# Exploring the interface of a lysozyme minibinder

The target is a lysozyme from Enterobacterales.

Target sequence: MTEAIQKEYTKKECDVLLDKTLYKYTIVLNNLPVMPVSTTVGFLDFAYNAGINAANNSTVKKRLAEGNYVQASKAVLQWRYVSQKKPDYSKGRWEHRNGKYYYDCSQYHQGKPNKLCYGLYTRRLMESELLAGTMTNKEEIQSYIHRFGK

Starting binder: QDIDFSDAELRRMLRRLKREIKRLYDEVKREAENSGNPDSERKAEFLEELLVLLEIAEGIKRKANKKGTGPRLDLVIILVVAAEFSFRKLRQ

Folding the sequences together gives this model.
Amino acid sequence: MTEAIQKEYTKKECDVLLDKTLYKYTIVLNNLPVMPVSTTVGFLDFAYNAGINAANNSTVKKRLAEGNYVQASKAVLQWRYVSQKKPDYSKGRWEHRNGKYYYDCSQYHQGKPNKLCYGLYTRRLMESELLAGTMTNKEEIQSYIHRFGK
Amino acid sequence: QDIDFSDAELRRMLRRLKREIKRLYDEVKREAENSGNPDSERKAEFLEELLVLLEIAEGIKRKANKKGTGPRLDLVIILVVAAEFSFRKLRQ
């Protein structure tokens, strides 16, 4: 089947397969311009991790649609909180808002991070670096893979 | 993780996307070399970045198959989707 890639229907068949892969991300990528490659990777990682609906409605996407990659990189860091109905003050500080308690996963308490959610924060840091689009694409992608694999 | 792909499907998608991008890259690179047009040069550089992205995805997939870890497959898909989106935008 290697020769089939030269035929028009083979290209269409490949596009159909790729469309199935892209289907769940079509909403989140809608109305975004061409962006630096690292910015696109960072946003897709955010959408995968935080959820497609959350990412589609996010300030991160709003800044990307404006072409403001630096502000998008800052906005993704706001997604470092987890929430629950009751605080656990043995883990540190909680902010009460609208009937829920929010925990900043970047914080250290008694010299230690919260092991259950610090990984959320480090993932936002990698996404932020990718979104900014300021490194070479090769180095940024390789750095992302290295950090994600840990 | 709700990613539900066969290994063969993902490999086919990577290979076909890489071939399509390489084909356009070769065409645009020849145009840039023949004309010196800076727009063609920038387009070729962008396409090369997409090819690098897919090479990284292939490498991650090979490592994930050896270890059998699921988290690396979602990274492969993220890279493939990024390359496909960027490639489609470039062609518009």
């Amino acid at each position: 089947m290697t020769e089939a890639i030269q035929k028009e229907y083979t290209k269409k068949e490949c596009d159909v397969l790729l469309d199935k892969t892209l289907y769940k991300y079509t909403i989140v990528l809608n109305n975004l311009p061409v962006m630096p490659v690292s910015t696109t990777v960072g946003f897709l990682d955010f959408a995968y991790n935080a959820g497609i609906n959350a990412a589609n409605n996010s300030t991160v996407k709003k800044r990307l649609a404006e072409g403001n990659y630096v502000q998008a990189s800052k906005a993704v860091l706001q997604w470092r909180y987890v929430s629950q109905k009751k605080p656990d003050y043995s883990k540190g500080r909680w902010e009460h808002r609208n009937g829920k308690y929010y925990y900043d996963c970047s914080q250290y308490h008694q010299g230690k991070p919260n092991k259950l959610c610090y990984g959320l924060y480090t993932r936002r840091l990698m996404e932020s670096e990718l979104l900014a689009g300021t490194m070479t694409n090769k180095e940024e992608i390789q750095s992302y893979i290295h950090r994600f694999g840990k | 993780q709700d990613i539900d792909f066969s290994d063969a499907e993902l490999r086919r998608m990577l290979r076909r996307l890489k071939r399509e991008i390489k084909r356009l890259y070769d065409e645009v690179k020849r145009e840039a070399e023949n004309s010196g047009n800076p727009d063609s040069e920038r387009k070729a550089e962008f396409l090369e970045e997409l090819l690098v992205l897919l090479e990284i995805a292939e490498g991650i997939k090979r490592k994930a198959n050896k270890k059998g870890t699921g988290p690396r497959l979602d990274l492969v898909i993220i890279l493939v989707v990024a390359a496909e989106f960027s490639f489609r935008k470039l062609r518009q």

Every structure and effect described here is a computer prediction, and none has been measured.

## Trial 1: Phe5 to Tyr and Ile56 to Ala

Phe5, in the binder's opening loop, touches target Thr21, while Ile56, in helix 2, lies against target Ile141, Gln142 and Ile145. The predicted consequence of the pair for complex formation is a gain, so this design becomes the template.

Tyr5 has no lasting target contact, and Ala56 only grazes target Ile145. Contacts are lost, so they do not explain the gain, and neither mutation can be credited alone.

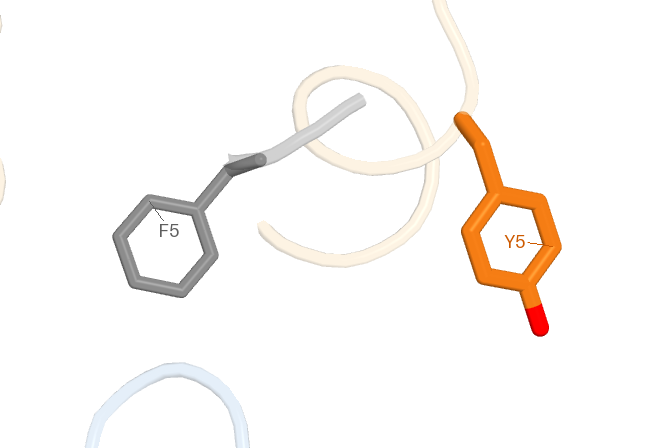
Phe5 to Tyr, with the old binder overlaid on the new pose: the old side chain is gray, the new one orange, and no target residue (blue in close-ups) is near enough to draw. Here and below, any dashes link polar atoms that lie close in one sampled model; the description keeps to bonds found in a majority of the models.

## Trial 2: Glu9 to Gln

Glu9, in binder helix 1, has no consistent partner on the target. Put simply, the mutant is predicted to stick about as tightly as before, and the template stays.

Gln9 reaches target Leu17, but this contact and the removal of a charge seem to matter little.

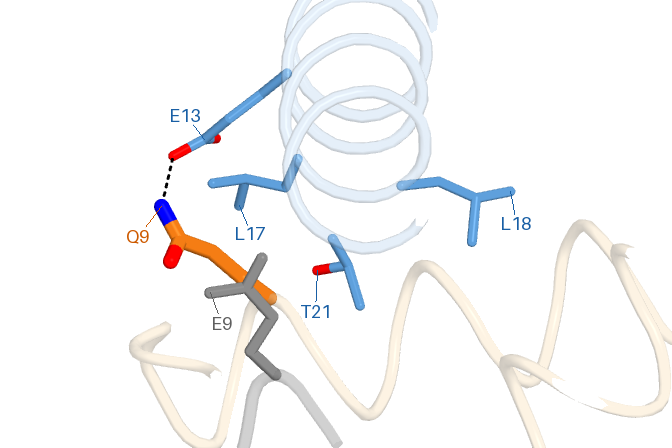
Glu9 to Gln, with target Glu13, Leu17, Leu18 and Thr21.

## Trial 3: Glu48 to Tyr

Glu48, in binder helix 2, forms a salt bridge with target Lys138. Should the binder carry Tyr here, its predicted affinity falls, so Glu stays.

Tyr48 finds no stable partner, and the bridge from binder Arg88 to target Asp19 also disappears. An uncharged ring probably cannot replace the attraction between acid and lysine.

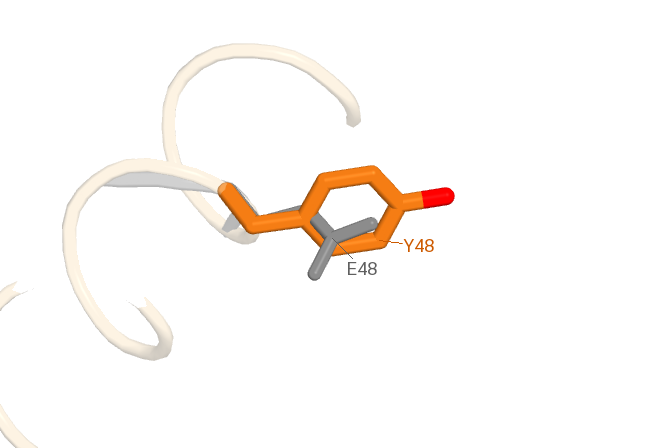
Glu48 to Tyr, with the old binder overlaid on the new pose and no target residue near enough to draw.

## Trial 4: Leu79 to Ile

Leu79, in binder helix 3, rests on target Val41 and Ile145. The modelled result is a loss in binding, and the template is unchanged.

Ile79 loses target Val41 and only brushes Ile145. Both side chains are hydrophobic and equal in size, so shape is the likely issue: isoleucine branches closer to the backbone.

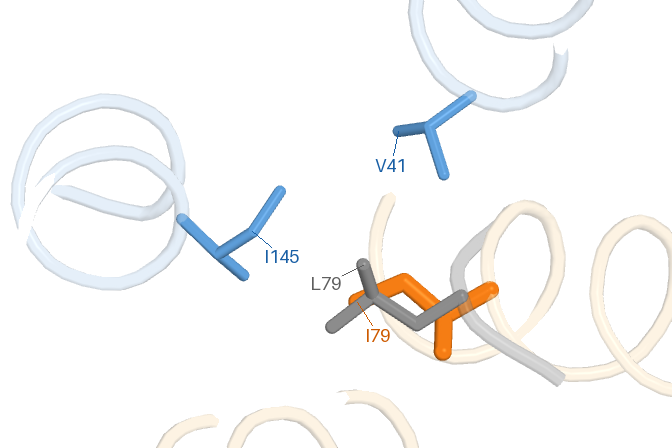
Leu79 to Ile, with target Val41 and Ile145.

## Trial 5: Leu75 to Ile and Val80 to Ile

In binder helix 3, Leu75 touches target Phe148, and Val80 has no regular target contact. Together, the mutations are predicted to make the binder stick more tightly, and both enter the template.

Ile75 keeps target Phe148 and adds Gly149, while Ile80 skims target Leu18. Binder Tyr5 now touches target Leu17 and hydrogen bonds to Thr21. A better overall fit is plausible, though the two contributions cannot be separated.

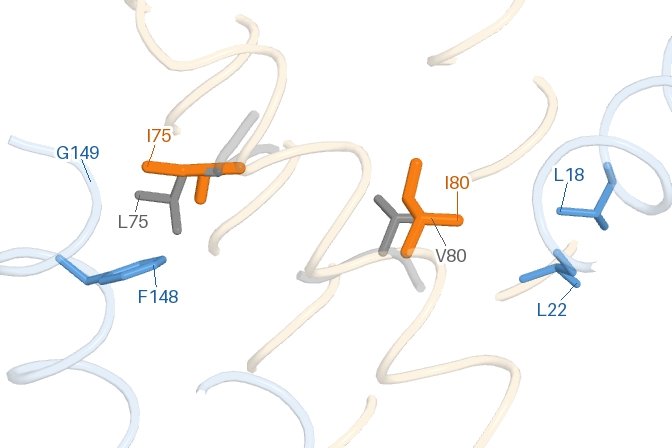
Leu75 to Ile and Val80 to Ile, with target Leu18, Leu22, Phe148 and Gly149.

## Trial 6: Ala82 to Tyr

Ala82, in binder helix 3, makes light contact with target Thr40, Val41 and Leu44. With Tyr in its place, expected affinity drops sharply, so Ala stays.

The ring meets target Val37, Thr40 and Val41, but the pose shifts, and binder Phe46 and Leu53 both lose target Val37. Alanine's light touch probably reflects a space with room for little else.

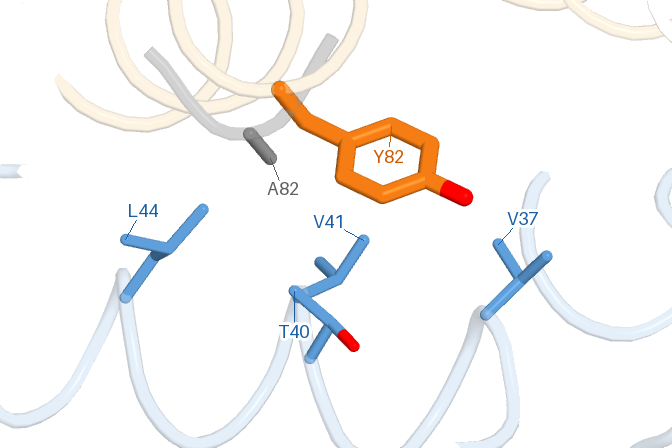
Ala82 to Tyr, with target Val37, Thr40, Val41 and Leu44.

## Trial 7: Phe46 to Trp and Leu79 to Tyr

Phe46, in binder helix 2, covers target Val34 and Val37, and binder Leu79 touches target Val41. The predicted effect is weaker binding, and neither mutation is kept.

Trp46 trades target Val37 for Met35. Tyr79 retains target Val41, reaches Tyr144 and hydrogen bonds to Glu140, while binder Phe85 loses target Thr40. Either larger ring could be disturbing the fit despite the new bond.

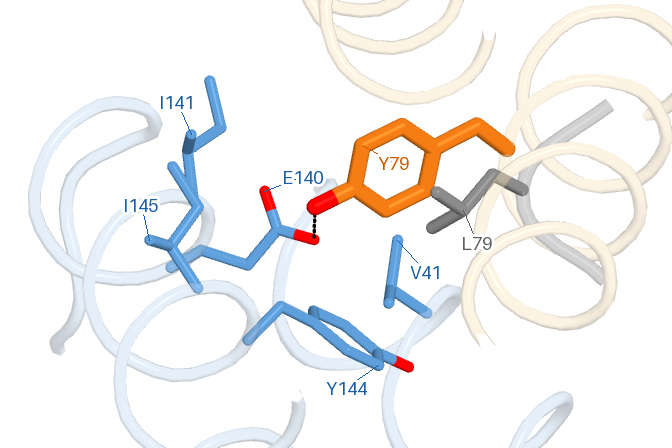
Leu79 to Tyr, with target Val41, Glu140, Ile141, Tyr144 and Ile145.

## Trial 8: Ser86 to Thr

Ser86, in binder helix 3, just reaches target Thr40. The mutant is predicted to hold the target less tightly, so Ser remains.

Thr86 grazes target Val34 and Thr40, while binder Leu53 loses target Val41. The added methyl may nudge the neighboring packing, and threonine generally suits helices poorly.

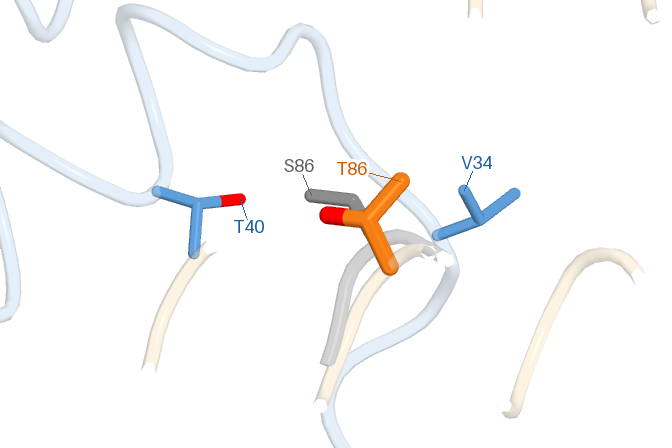
Ser86 to Thr, with target Val34 and Thr40.

## Trial 9: Arg72 to Pro and Val81 to Trp

Arg72, in the binder loop before helix 3, touches target Gly149 and lies near the similarly charged Arg123. Val81, in helix 3, nestles among target Thr21, Leu22, Tyr25 and Leu44. Should the binder carry both mutations, its computed affinity falls, so the template stands.

Pro72 makes no lasting contact. Trp81 gains target Tyr48 but gives up Thr21 and Leu44. The ring may be too large for valine's niche, though proline could also strain the loop.

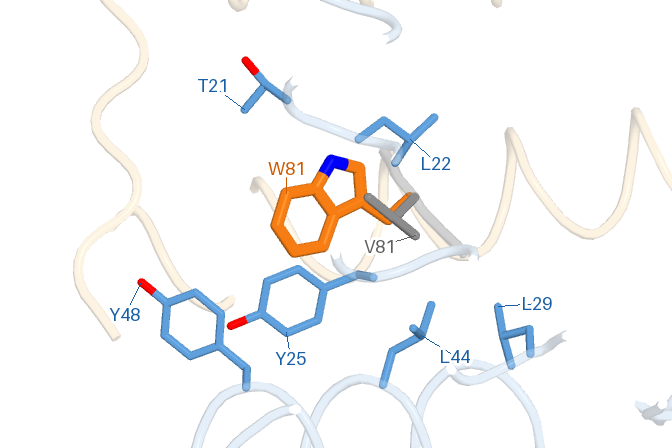
Val81 to Trp, with target Thr21, Leu22, Tyr25, Leu29, Leu44 and Tyr48.

## Trial 10: Ala82 to Gln

Binder Ala82 sits lightly against target Thr40, Val41 and Leu44. The predicted consequence of Gln is a large loss in binding, and Ala is retained.

The binder no longer has a reliable placement, so new contacts cannot be assigned. Flexible Gln and aromatic Tyr both fare badly here, suggesting that size is the shared problem.

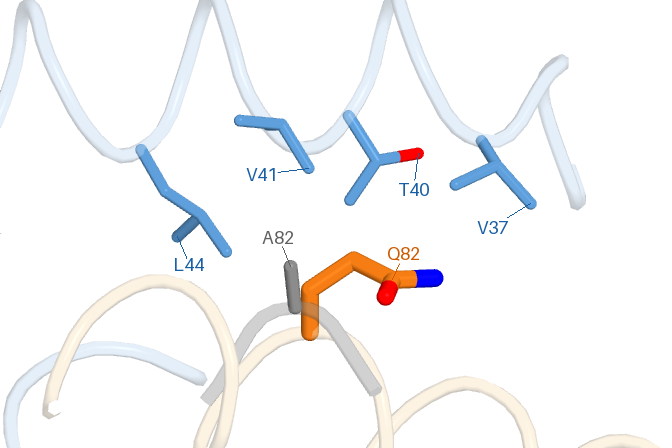
Ala82 to Gln, with target Val37, Thr40, Val41 and Leu44.

## Trial 11: Gln1 to Met and Lys89 to Ile

Gln1, at the binder's tip, brushes target Lys24. Lys89, in helix 3, touches target Val34 and hydrogen bonds to the backbone of Leu32. This pair is predicted to make the binder stick far less tightly and is dropped.

Met1 lies against target Tyr48 and Ile52. Ile89 keeps target Val34, but its side chain cannot hydrogen bond, and binder Phe85 also loses target Leu32. Either the loosened hold on this target loop or the relocated tip could be responsible.

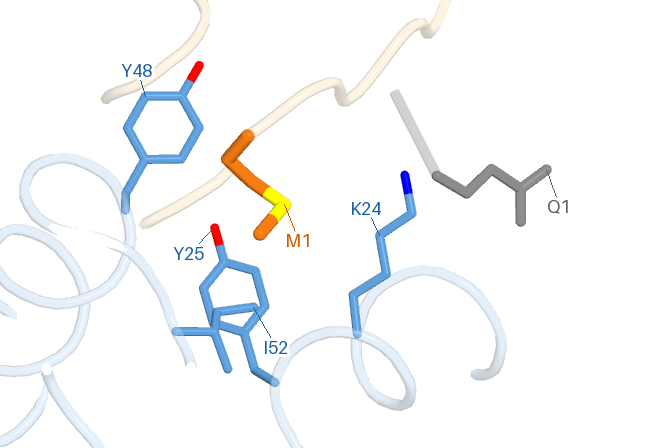
Gln1 to Met, with the old binder overlaid on the new pose, beside target Lys24, Tyr25, Tyr48 and Ile52.

## Trial 12: Arg72 to Ala and Ile78 to His

Binder Arg72 touches target Gly149, while Ile78, in helix 3, presses against target Leu44, Asp45 and Tyr48. With both mutations, predicted affinity falls steeply, and neither is carried forward.

Ala72 has no stable contact. His78 keeps target Leu44 and Tyr48, loses Asp45 and hydrogen bonds to Tyr144. Burying a polar ring may cost more than that bond returns, although losing the arginine may contribute.

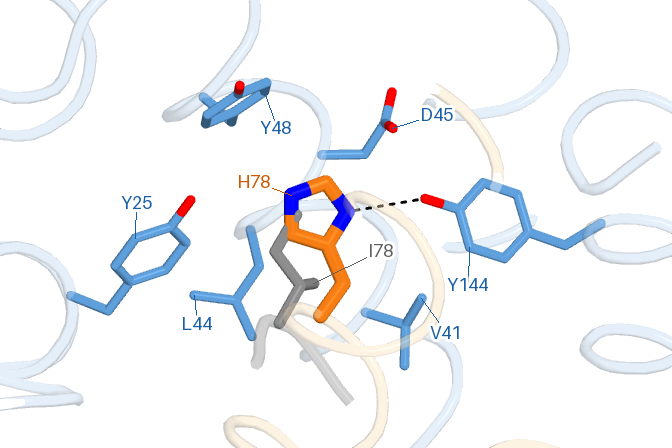
Ile78 to His, with target Tyr25, Val41, Leu44, Asp45, Tyr48 and Tyr144.

## Trial 13: Leu79 to Phe and Lys89 to His

Binder Leu79 contacts target Val41, and binder Lys89 holds target Val34 and the Leu32 backbone. The computed outcome is a large loss in binding, leaving the template as it is.

Phe79 touches target Val41 and Ile145, and His89 preserves lysine's contacts, including the hydrogen bond, so the local contacts explain little. Binder Phe85 loses target Thr40, as in the other trials changing Leu79. This hints at disturbed packing, though the lost lysine charge could also matter.

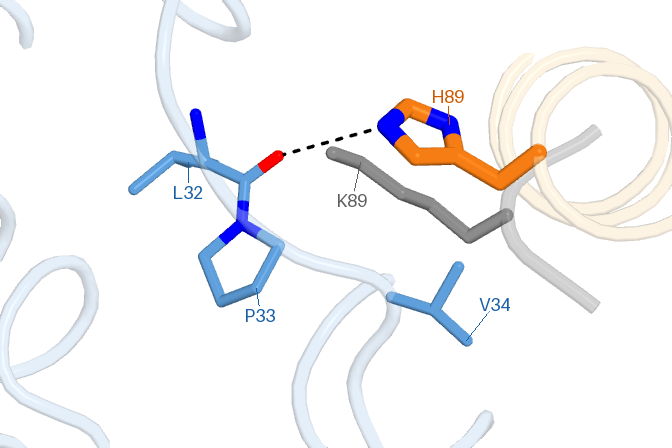
Lys89 to His, with target Leu32, Pro33 and Val34.

## Trial 14: Arg72 to Lys and Phe85 to Asn

Binder Arg72 lies by target Gly149, and Phe85, in helix 3, spans target Leu29, Leu32 and Thr40. The double mutant is expected to stick less tightly and is set aside.

Lys72 touches target Lys150. Asn85 keeps only target Leu29, and binder Arg88 loses its salt bridge to target Asp19. A small polar residue probably covers this hydrophobic patch poorly, but its effect is not isolated.

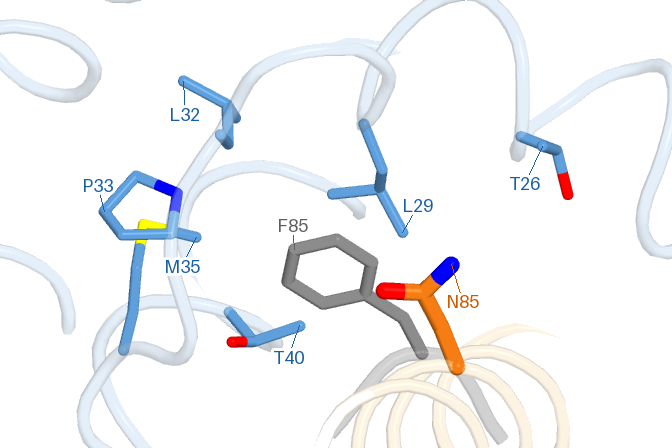
Phe85 to Asn, with target Thr26, Leu29, Leu32, Pro33, Met35 and Thr40.

## Trial 15: Leu53 to Met

Leu53, in binder helix 2, fits against target Val37, Val41 and Ile141. Should Met replace it, modelled affinity declines, so Leu stays.

Met53 keeps target Val37 and reaches Ile145, but loses Val41 and Ile141. Branched leucine likely fills this site better than a slender, flexible chain.

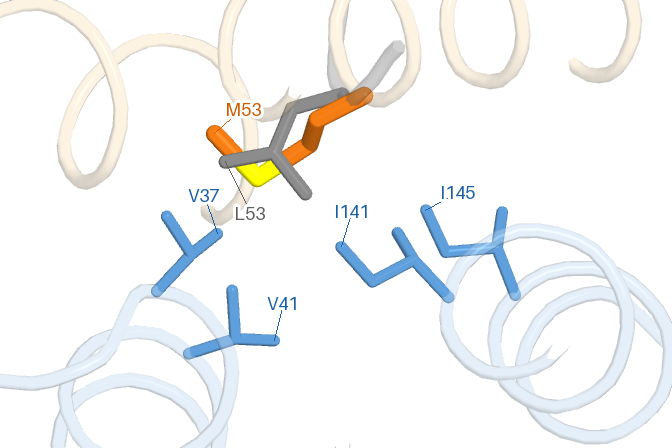
Leu53 to Met, with target Val37, Val41, Ile141 and Ile145.

## Trial 16: Phe85 to Trp

Binder Phe85 lies across target Leu29, Leu32 and Thr40. The predicted consequence of Trp is a gain in binding, and it joins the template.

Trp85 keeps those partners and adds target Met35, while binder Glu84 gains target Leu18. The broader ring probably buries more of the hydrophobic patch, consistent with the weaker prediction for the Asn85 design.

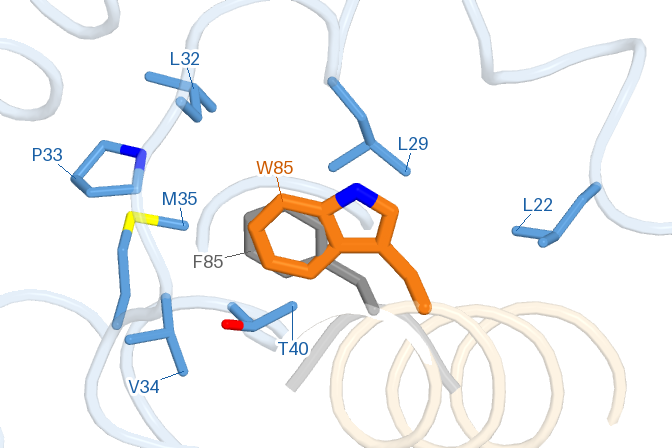
Phe85 to Trp, with target Leu22, Leu29, Leu32, Pro33, Val34, Met35 and Thr40.

## What this target wants from a binder

The best design carries Tyr5, Ala56, Ile75, Ile80 and Trp85. It has a confidently modelled interface and is predicted to bind far better than the starting binder.

Final binder: QDIDYSDAELRRMLRRLKREIKRLYDEVKREAENSGNPDSERKAEFLEELLVLLEAAEGIKRKANKKGTGPRLDIVIILIVAAEWSFRKLRQ

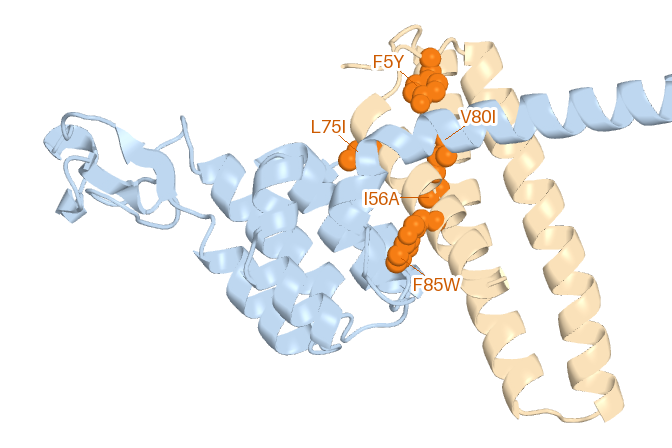
The final complex, with the target pale blue, the binder pale orange and side chains that differ from the start as orange spheres.

The predictions favor hydrophobic side chains of well-matched shape along binder helices 2 and 3. Position 85 suits a large aromatic against target Leu29, Leu32, Met35 and Thr40. Position 82, facing target Val41, favors tiny alanine, and leucine is preferred at 53 and 79 beside the same valine.

Paired mutations give less certain support to binder Phe46 over target Val34 and Val37, Ile75 against Phe148, Ile78 against Leu44 and Tyr48, and Val81 by Tyr25. Among the binder's polar residues, the predictions favor keeping Glu48 and Ser86 and, more tentatively, Arg72 and Lys89. Binder Arg88 also pairs with target Asp19, though it is never mutated.

Above all, the predictions argue against bulk at position 82. They also discourage assuming that similar side chains are interchangeable, or that a new hydrogen bond will make up for disturbed packing.